# Editing a nanobody against plastocyanin

The target is plastocyanin: MTLLTRRATLRLAATSFALPLAAAMARADGHATNHTVVIKDFAFTPANLQIKAGDTVTWVNQDSAQHSAWESTNNAFDIGLLSTGQSASLTFARAGAFNYRCRPHGNMRGSITIS

The starting nanobody, numbered sequentially rather than by an antibody scheme: QVQLVESGGGLVQAGGSLRLSCAASGRTFSIYLMGWYRQAPGKQRELVAAINRNGITSYGDFVKGRFTISRGNAKNTVYLQMNSLSVEDTAVYYCAAGDKFGKGYSMSDEESYDYWGQGTQVTVSS

Here is the predicted structure of the unmutated complex.
Amino acid sequence: MTLLTRRATLRLAATSFALPLAAAMARADGHATNHTVVIKDFAFTPANLQIKAGDTVTWVNQDSAQHSAWESTNNAFDIGLLSTGQSASLTFARAGAFNYRCRPHGNMRGSITIS
Amino acid sequence: QVQLVESGGGLVQAGGSLRLSCAASGRTFSIYLMGWYRQAPGKQRELVAAINRNGITSYGDFVKGRFTISRGNAKNTVYLQMNSLSVEDTAVYYCAAGDKFGKGYSMSDEESYDYWGQGTQVTVSS
Repeated sequence: MTLLTRRATLRLAATSFALPLAAAMARADGHATNHTVVIKDFAFTPANLQIKAGDTVTWVNQDSAQHSAWESTNNAFDIGLLSTGQSASLTFARAGAFNYRCRPHGNMRGSITIS
Repeated sequence: QVQLVESGGGLVQAGGSLRLSCAASGRTFSIYLMGWYRQAPGKQRELVAAINRNGITSYGDFVKGRFTISRGNAKNTVYLQMNSLSVEDTAVYYCAAGDKFGKGYSMSDEESYDYWGQGTQVTVSS
């Protein structure tokens, strides 16, 4: 278990596992993972991401243009516009699937499947 | 049109836990986003945790897995479970709610939140 993720640095066993059972269920782990989606060349990489319930997705914009990740069909999420080098993270607690796009660039598309 | 009432704040020793509650009333069925911000004296207000209608959450970097936001069954109440508290967590904690759909704001932008509670004091003693 690494100390280098935002969640991992807080969870490096310095915190006891005496958390209530409900809190442990809400985290769905010992093994929650942070997944990085790089935004570069007007594309999401990976474009199609598979994660487990309780995992976090972090988008990092490496383009000079602003980009977002927006689930536009149901407005289930929008991470907002990221300038160069900015990042945003969302945690997906429930199984499901989302297709998303960049708000200003409709041909930039990605998907997240949560199991 | 929406009122937010926080509860659960107080004094706790370092290493301890608190659970904050926020109940929304009024015209709540349009609320897309609920969350918690905090402000310590002399500091800017900062995101602690946010949750939207789909159960998607976002946390401030300083949370580092110690806090968990959740919604109650009626979906007009949110909770913040705060574990492993330290003196640096001492602040006024504000419940916030927003009903701005599809405007390009993130869950962490204060502009996403139209309604704010009065705040509840959390004090962590060493």

Every structure and binding outcome here is a computed prediction, not a measurement.

## Design 1: I56V

I56V shortens Ile56, in the binder's CDR2 loop, which rests against the target's Phe77, Leu90, Phe92 and Phe98. The binder bearing I56V is predicted to engage the target far less tightly than the parent, meaning the best design so far (here, the starting nanobody).

No reliable bound structure emerges, and the edit is dropped. Valine is only one carbon smaller, which suggests that this hydrophobic patch needs to be well filled.

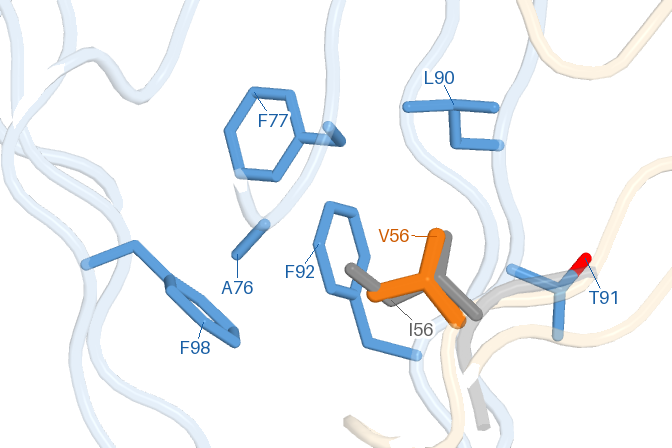
I56V beside target Phe77, Leu90, Phe92 and Phe98, with the old side chain gray, the new one orange and target residues blue. Throughout, dashed lines are the polar contacts of just the one model drawn; the description keeps to bonds found in a majority of the models.

## Design 2: N52T/S58M

N52T/S58M changes two CDR2 residues that hydrogen-bond to the target's backbone, Asn52 at Ala76 and Ser58 at Ser89. With both edits in place, predicted binding rises, and this becomes the parent.

The binder shifts. Thr52 only grazes target Ala76, which binder Asn54 no longer leans on, while Met58 settles against target Ile79 and Leu90. In CDR3, Met107 gains contact with target Phe77 and a backbone hydrogen bond with target Asp78. Burying more nonpolar surface is a plausible explanation, though neither edit can be credited alone.

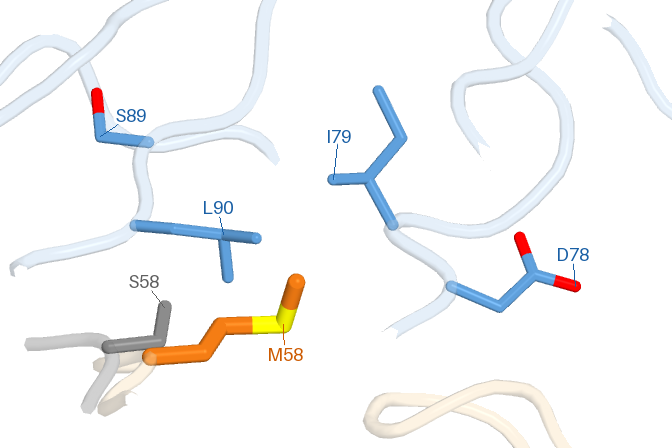
S58M with target Asp78, Ile79, Ser89 and Leu90.

## Design 3: M58I

M58I replaces the binder methionine lying against target Ile79 and Leu90. The prediction is a large impairment, so Met58 stays.

The model cannot place this binder with confidence. Both residues are hydrophobic, so shape probably matters: isoleucine branches next to the backbone and may not fit where a slender, flexible methionine does.

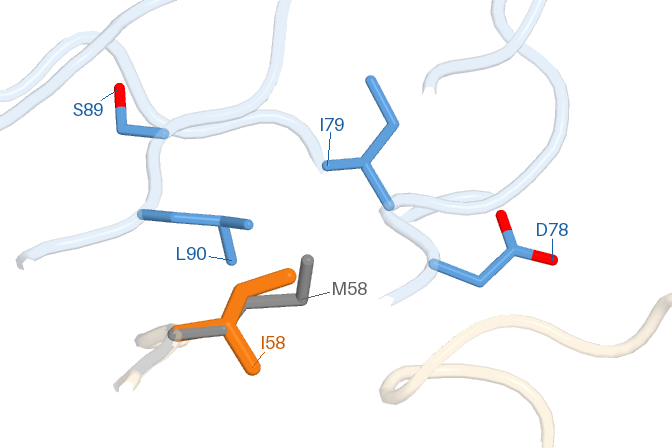
M58I laid onto the parent's pose, near target Ile79 and Leu90.

## Design 4: I56T/T57K

I56T/T57K alters binder Ile56, on the hydrophobic patch, and Thr57, whose backbone hydrogen-bonds to that of target Thr91. The computed effect on binding, judged against the parent, is a large reduction, and both edits are discarded.

There is no trustworthy pose to inspect. A smaller, more polar residue at 56 could explain the loss, in keeping with I56V, but the lysine may also contribute.

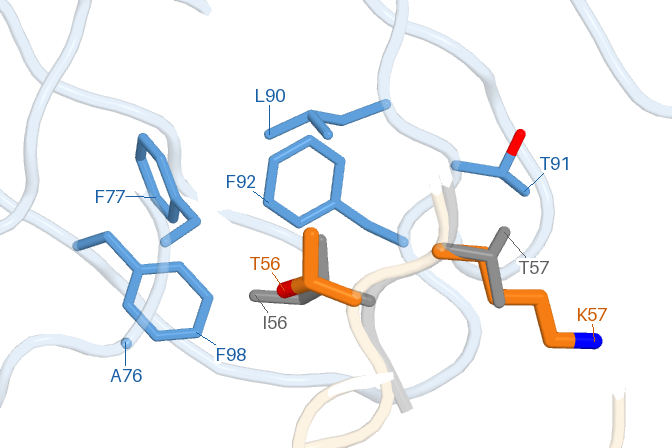
I56T/T57K laid onto the parent's pose, near target Phe77, Leu90, Thr91, Phe92 and Phe98.

## Design 5: S108N

S108N edits a CDR3 serine that only brushes target Ile79 and Gly80. The binder bearing it is expected to hold the target about as tightly as the parent does, and the parent is kept.

Asn108 makes similarly faint contact with target Ile79. Exchanging small polar residues at the rim of the interface seems to matter little.

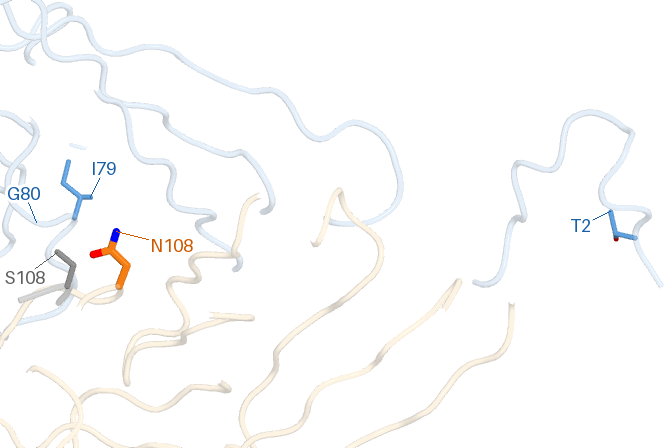
S108N near target Ile79 and Gly80.

## Design 6: Y32I/I56T

Y32I/I56T changes Tyr32 in CDR1, now in light contact with target Asn75, and binder Ile56 on the hydrophobic patch. With this pair in place, modelled binding falls steeply, and neither edit is kept.

The prediction settles on no convincing complex. I56T is the natural suspect because Design 4 shares it, but neither design separates it from its partner.

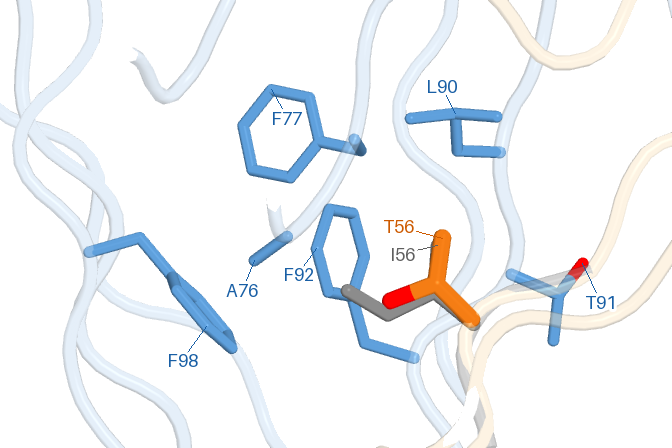
I56T laid onto the parent's pose, among target Phe77, Leu90, Phe92 and Phe98.

## Design 7: T57S

T57S removes a methyl group from binder Thr57, which pairs backbone to backbone with Thr91 in a target strand. The predicted verdict is an improvement, making this the new parent.

Ser57 keeps that bond, and the pose adjusts so that binder Gly55 forms another backbone hydrogen bond, with target Ala93. An unbranched side chain may let CDR2 lie more closely along the strand and extend the pairing.

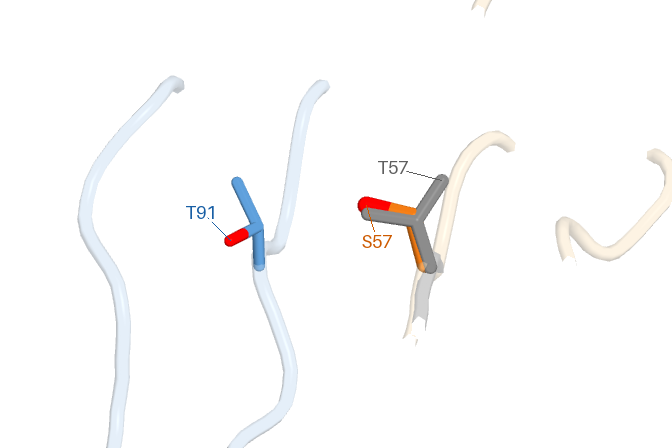
T57S beside target Thr91.

## Design 8: G55D

G55D adds an acidic side chain at binder Gly55, whose backbone bonds to target Ala93. Relative to the parent, the modelled effect on binding is an improvement, and the edit is carried forward.

Asp55 preserves the backbone bond, lies against target Arg94 and forms a salt bridge with it. The binder also shifts, bringing its Tyr32 against target Asn75 and its Asn54 back against target Ala76. Pairing opposite charges is the likeliest source of the gain, perhaps helped by these other contacts.

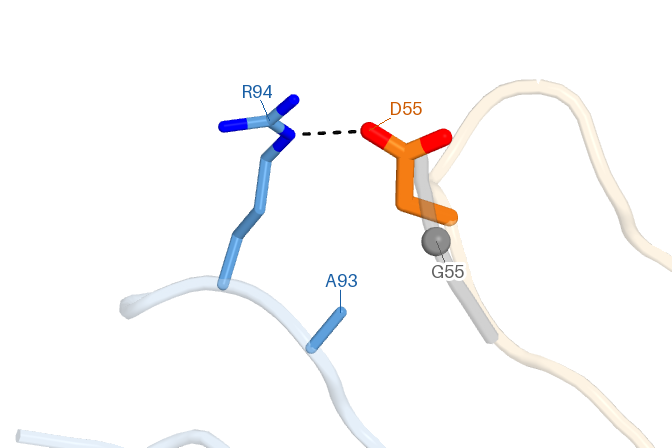
G55D with target Ala93 and Arg94.

## Design 9: M58S

M58S returns binder Met58, which covers target Ile79 and Leu90, to its original serine. This binder is predicted to engage less tightly than the parent, so the methionine remains.

Ser58 hardly reaches target Ser89 and Leu90, and binder Tyr32 and Thr52 lose their snug fit against target Asn75 and Ala76. This single edit shows that Met58 contributes in its own right, probably by burying nonpolar surface that serine cannot cover.

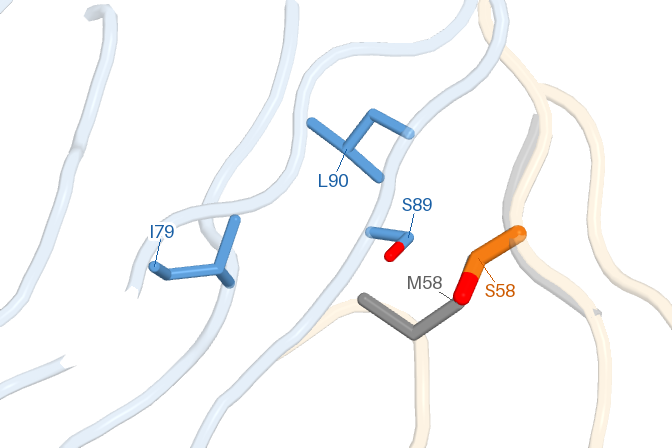
M58S near target Ile79, Ser89 and Leu90.

## Design 10: S106L

S106L enlarges a CDR3 serine that skims target Asp78, Ile79 and Gly80. With leucine in place, computed binding falls, and the edit is set aside.

Leu106 presses against target Asp78 and Gly80, but the pose moves. Binder Thr52 loses its hydrogen bond and packing at target Ala76, and binder Tyr32 loosens from target Asn75. The added bulk appears to buy local contact at the expense of more useful ones.

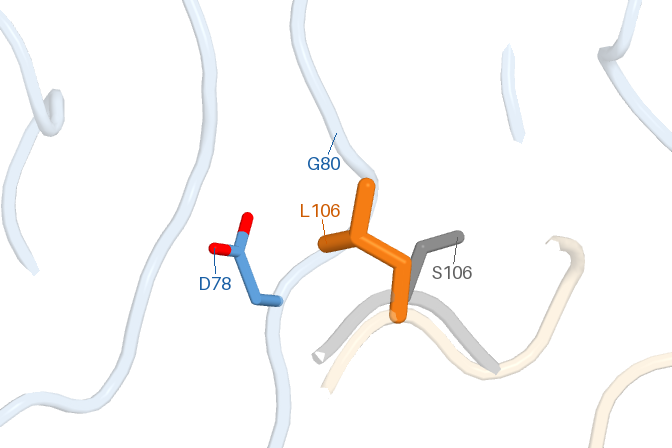
S106L near target Asp78 and Gly80, with the parent laid onto the new pose.

## Design 11: T52D

T52D replaces binder Thr52, which in this parent nestles against target Ala76 and hydrogen-bonds to its backbone. The forecast is a large impairment, and Thr52 is retained.

Asp52 scarcely meets target Ala76. Binder Asn54 loses its packing against target Ala76 and Phe98, as does binder Tyr32 against target Asn75, and a new bond from binder Ser106 to the target's Asp78 backbone does not compensate. Aspartate's charged side chain cannot donate a hydrogen bond as threonine or asparagine can, and is probably costly to bury.

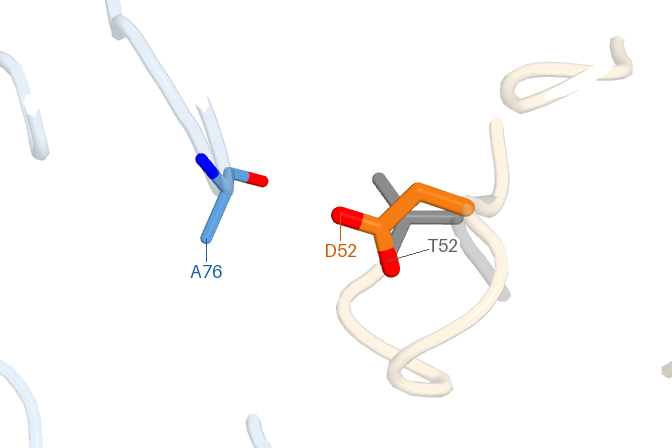
T52D beside target Ala76, with the parent laid onto the new pose.

## Design 12: Y105D

Y105D swaps out a CDR3 tyrosine that leans on target Arg103. Its predicted effect on binding is roughly neutral, and the parent stands.

Asp105 stays against that arginine and adds a salt bridge. The charge pair may simply repay the loss of the aromatic ring, so a new salt bridge does not guarantee a gain.

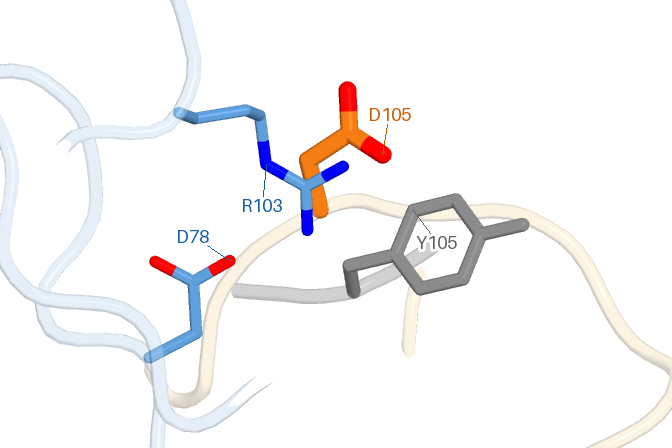
Y105D near target Asp78 and Arg103, with the parent laid onto the new pose.

## Design 13: S57T/S106R

S57T/S106R changes binder Ser57, paired with the backbone of target Thr91, and binder Ser106, lightly touching target Asp78 through Gly80. The resulting binder is modelled as engaging far less tightly than the parent and is not kept.

Thr57 holds its backbone bond, Arg106 meets target Gly80, and binder Tyr105 gains contact with target Asn75. However, binder Thr52 and Asn54 lose their hold on target Ala76. Undoing the helpful T57S and crowding position 106 may both hurt, in unknown proportions.

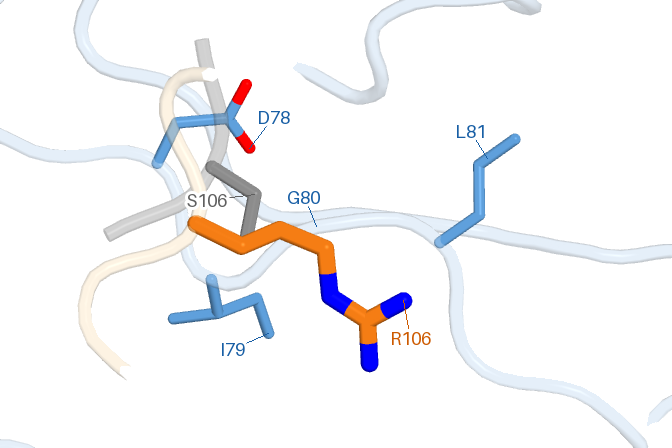
S106R alongside target Asp78, Ile79, Gly80 and Leu81.

## Design 14: I56T

I56T alone replaces binder Ile56, which now contacts target Ala76, Phe77, Leu90, Phe92 and Phe98. With threonine there, expected binding falls, so isoleucine stays.

Thr56 still sits against target Phe77, Leu90 and Phe92 but gives up Ala76 and Phe98. A shorter, polar side chain probably covers the patch poorly. The pose survives, unlike in earlier designs edited here, perhaps because this parent has more support elsewhere.

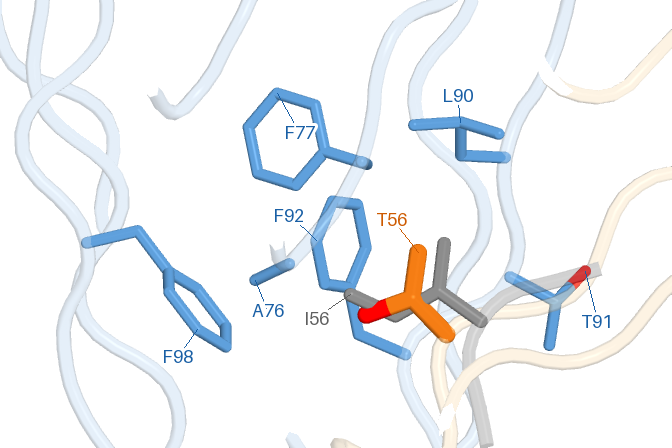
I56T among target Ala76, Phe77, Leu90, Phe92 and Phe98.

## Design 15: Y32H/S106R

Y32H/S106R edits binder Tyr32, resting on target Asn75, and binder Ser106, at the edge of target Asp78 through Gly80. The computed call is an impairment, leaving the parent unchanged.

His32 makes no consistent target contact, while Arg106 again lies against target Gly80. Either the lost tyrosine contact or the extra bulk at 106 could be responsible.

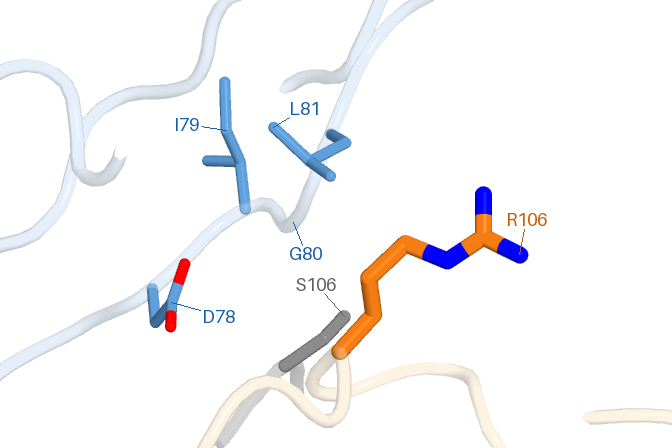
S106R near target Asp78, Ile79, Gly80 and Leu81.

## Design 16: I56R

I56R substitutes arginine for the binder isoleucine on the target's hydrophobic patch. Compared with the parent, the predicted effect is a large reduction in binding, and the edit is rejected.

No dependable binding arrangement is found. Arginine has ample length, but would presumably push a charge among nonpolar side chains. Together with valine and threonine, it suggests that both size and hydrophobicity matter here.

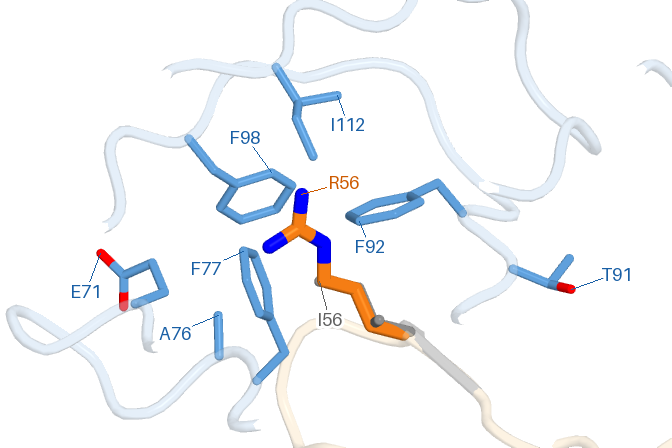
I56R laid onto the parent's pose, near target Phe77, Phe92 and Phe98.

## Design 17: Y32L/T52I

Y32L/T52I replaces binder Tyr32, against target Asn75, and binder Thr52, hydrogen-bonded to target Ala76. The binder bearing both is expected to engage far less tightly than the parent, and neither is adopted.

Leu32 finds no stable contact, Ile52 only grazes target Ala76 and Phe77, and binder Asn54 slips from target Ala76 and Phe98. Losing the hydrogen-bond donor at 52 would fit the T52D result, although Y32L may share the blame.

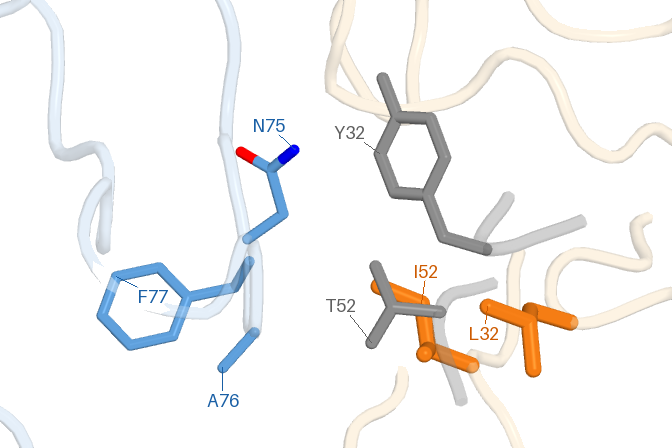
Y32L/T52I with target Asn75, Ala76 and Phe77.

## What plastocyanin wants from a binder

The best design overall is Design 8, which carries N52T/G55D/T57S/S58M and is predicted to bind far better than the starting nanobody, with a confidently modelled interface.

Its sequence: QVQLVESGGGLVQAGGSLRLSCAASGRTFSIYLMGWYRQAPGKQRELVAAITRNDISMYGDFVKGRFTISRGNAKNTVYLQMNSLSVEDTAVYYCAAGDKFGKGYSMSDEESYDYWGQGTQVTVSS

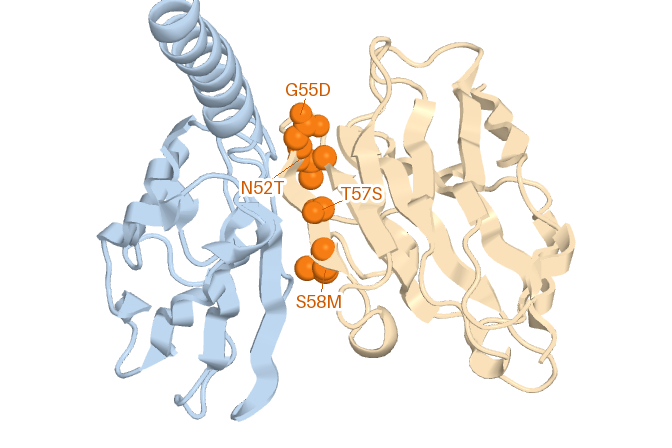
The whole final complex, with the target pale blue, the binder pale orange and side chains that differ from the start as orange spheres.

The predictions favor an interface carried by CDR2. At its center, binder Ile56 fills the patch formed by target Ala76, Phe77, Leu90, Phe92 and Phe98, while a long, flexible Met58 covers target Ile79 and Leu90. A small serine at binder position 57 suits backbone pairing with target Thr91, and an acidic Asp55 bonds to the backbone of target Ala93 while matching the charge of target Arg94. Binder position 52 appears to want a small, neutral hydrogen-bond donor such as threonine, which holds target Ala76 alongside binder Asn54. The binder's Tyr32, Tyr105 and Met107 add supporting contacts from the other loops.

The predictions argue against smaller, polar or charged residues at binder position 56, isoleucine or serine at 58, and aspartate at 52. They favor keeping 106 small, and every design replacing Tyr32 fares worse, though always with a second edit. The edits tried at 105 and 108 make little difference. Above all, they favor adding contacts only where CDR2 can stay seated against the target.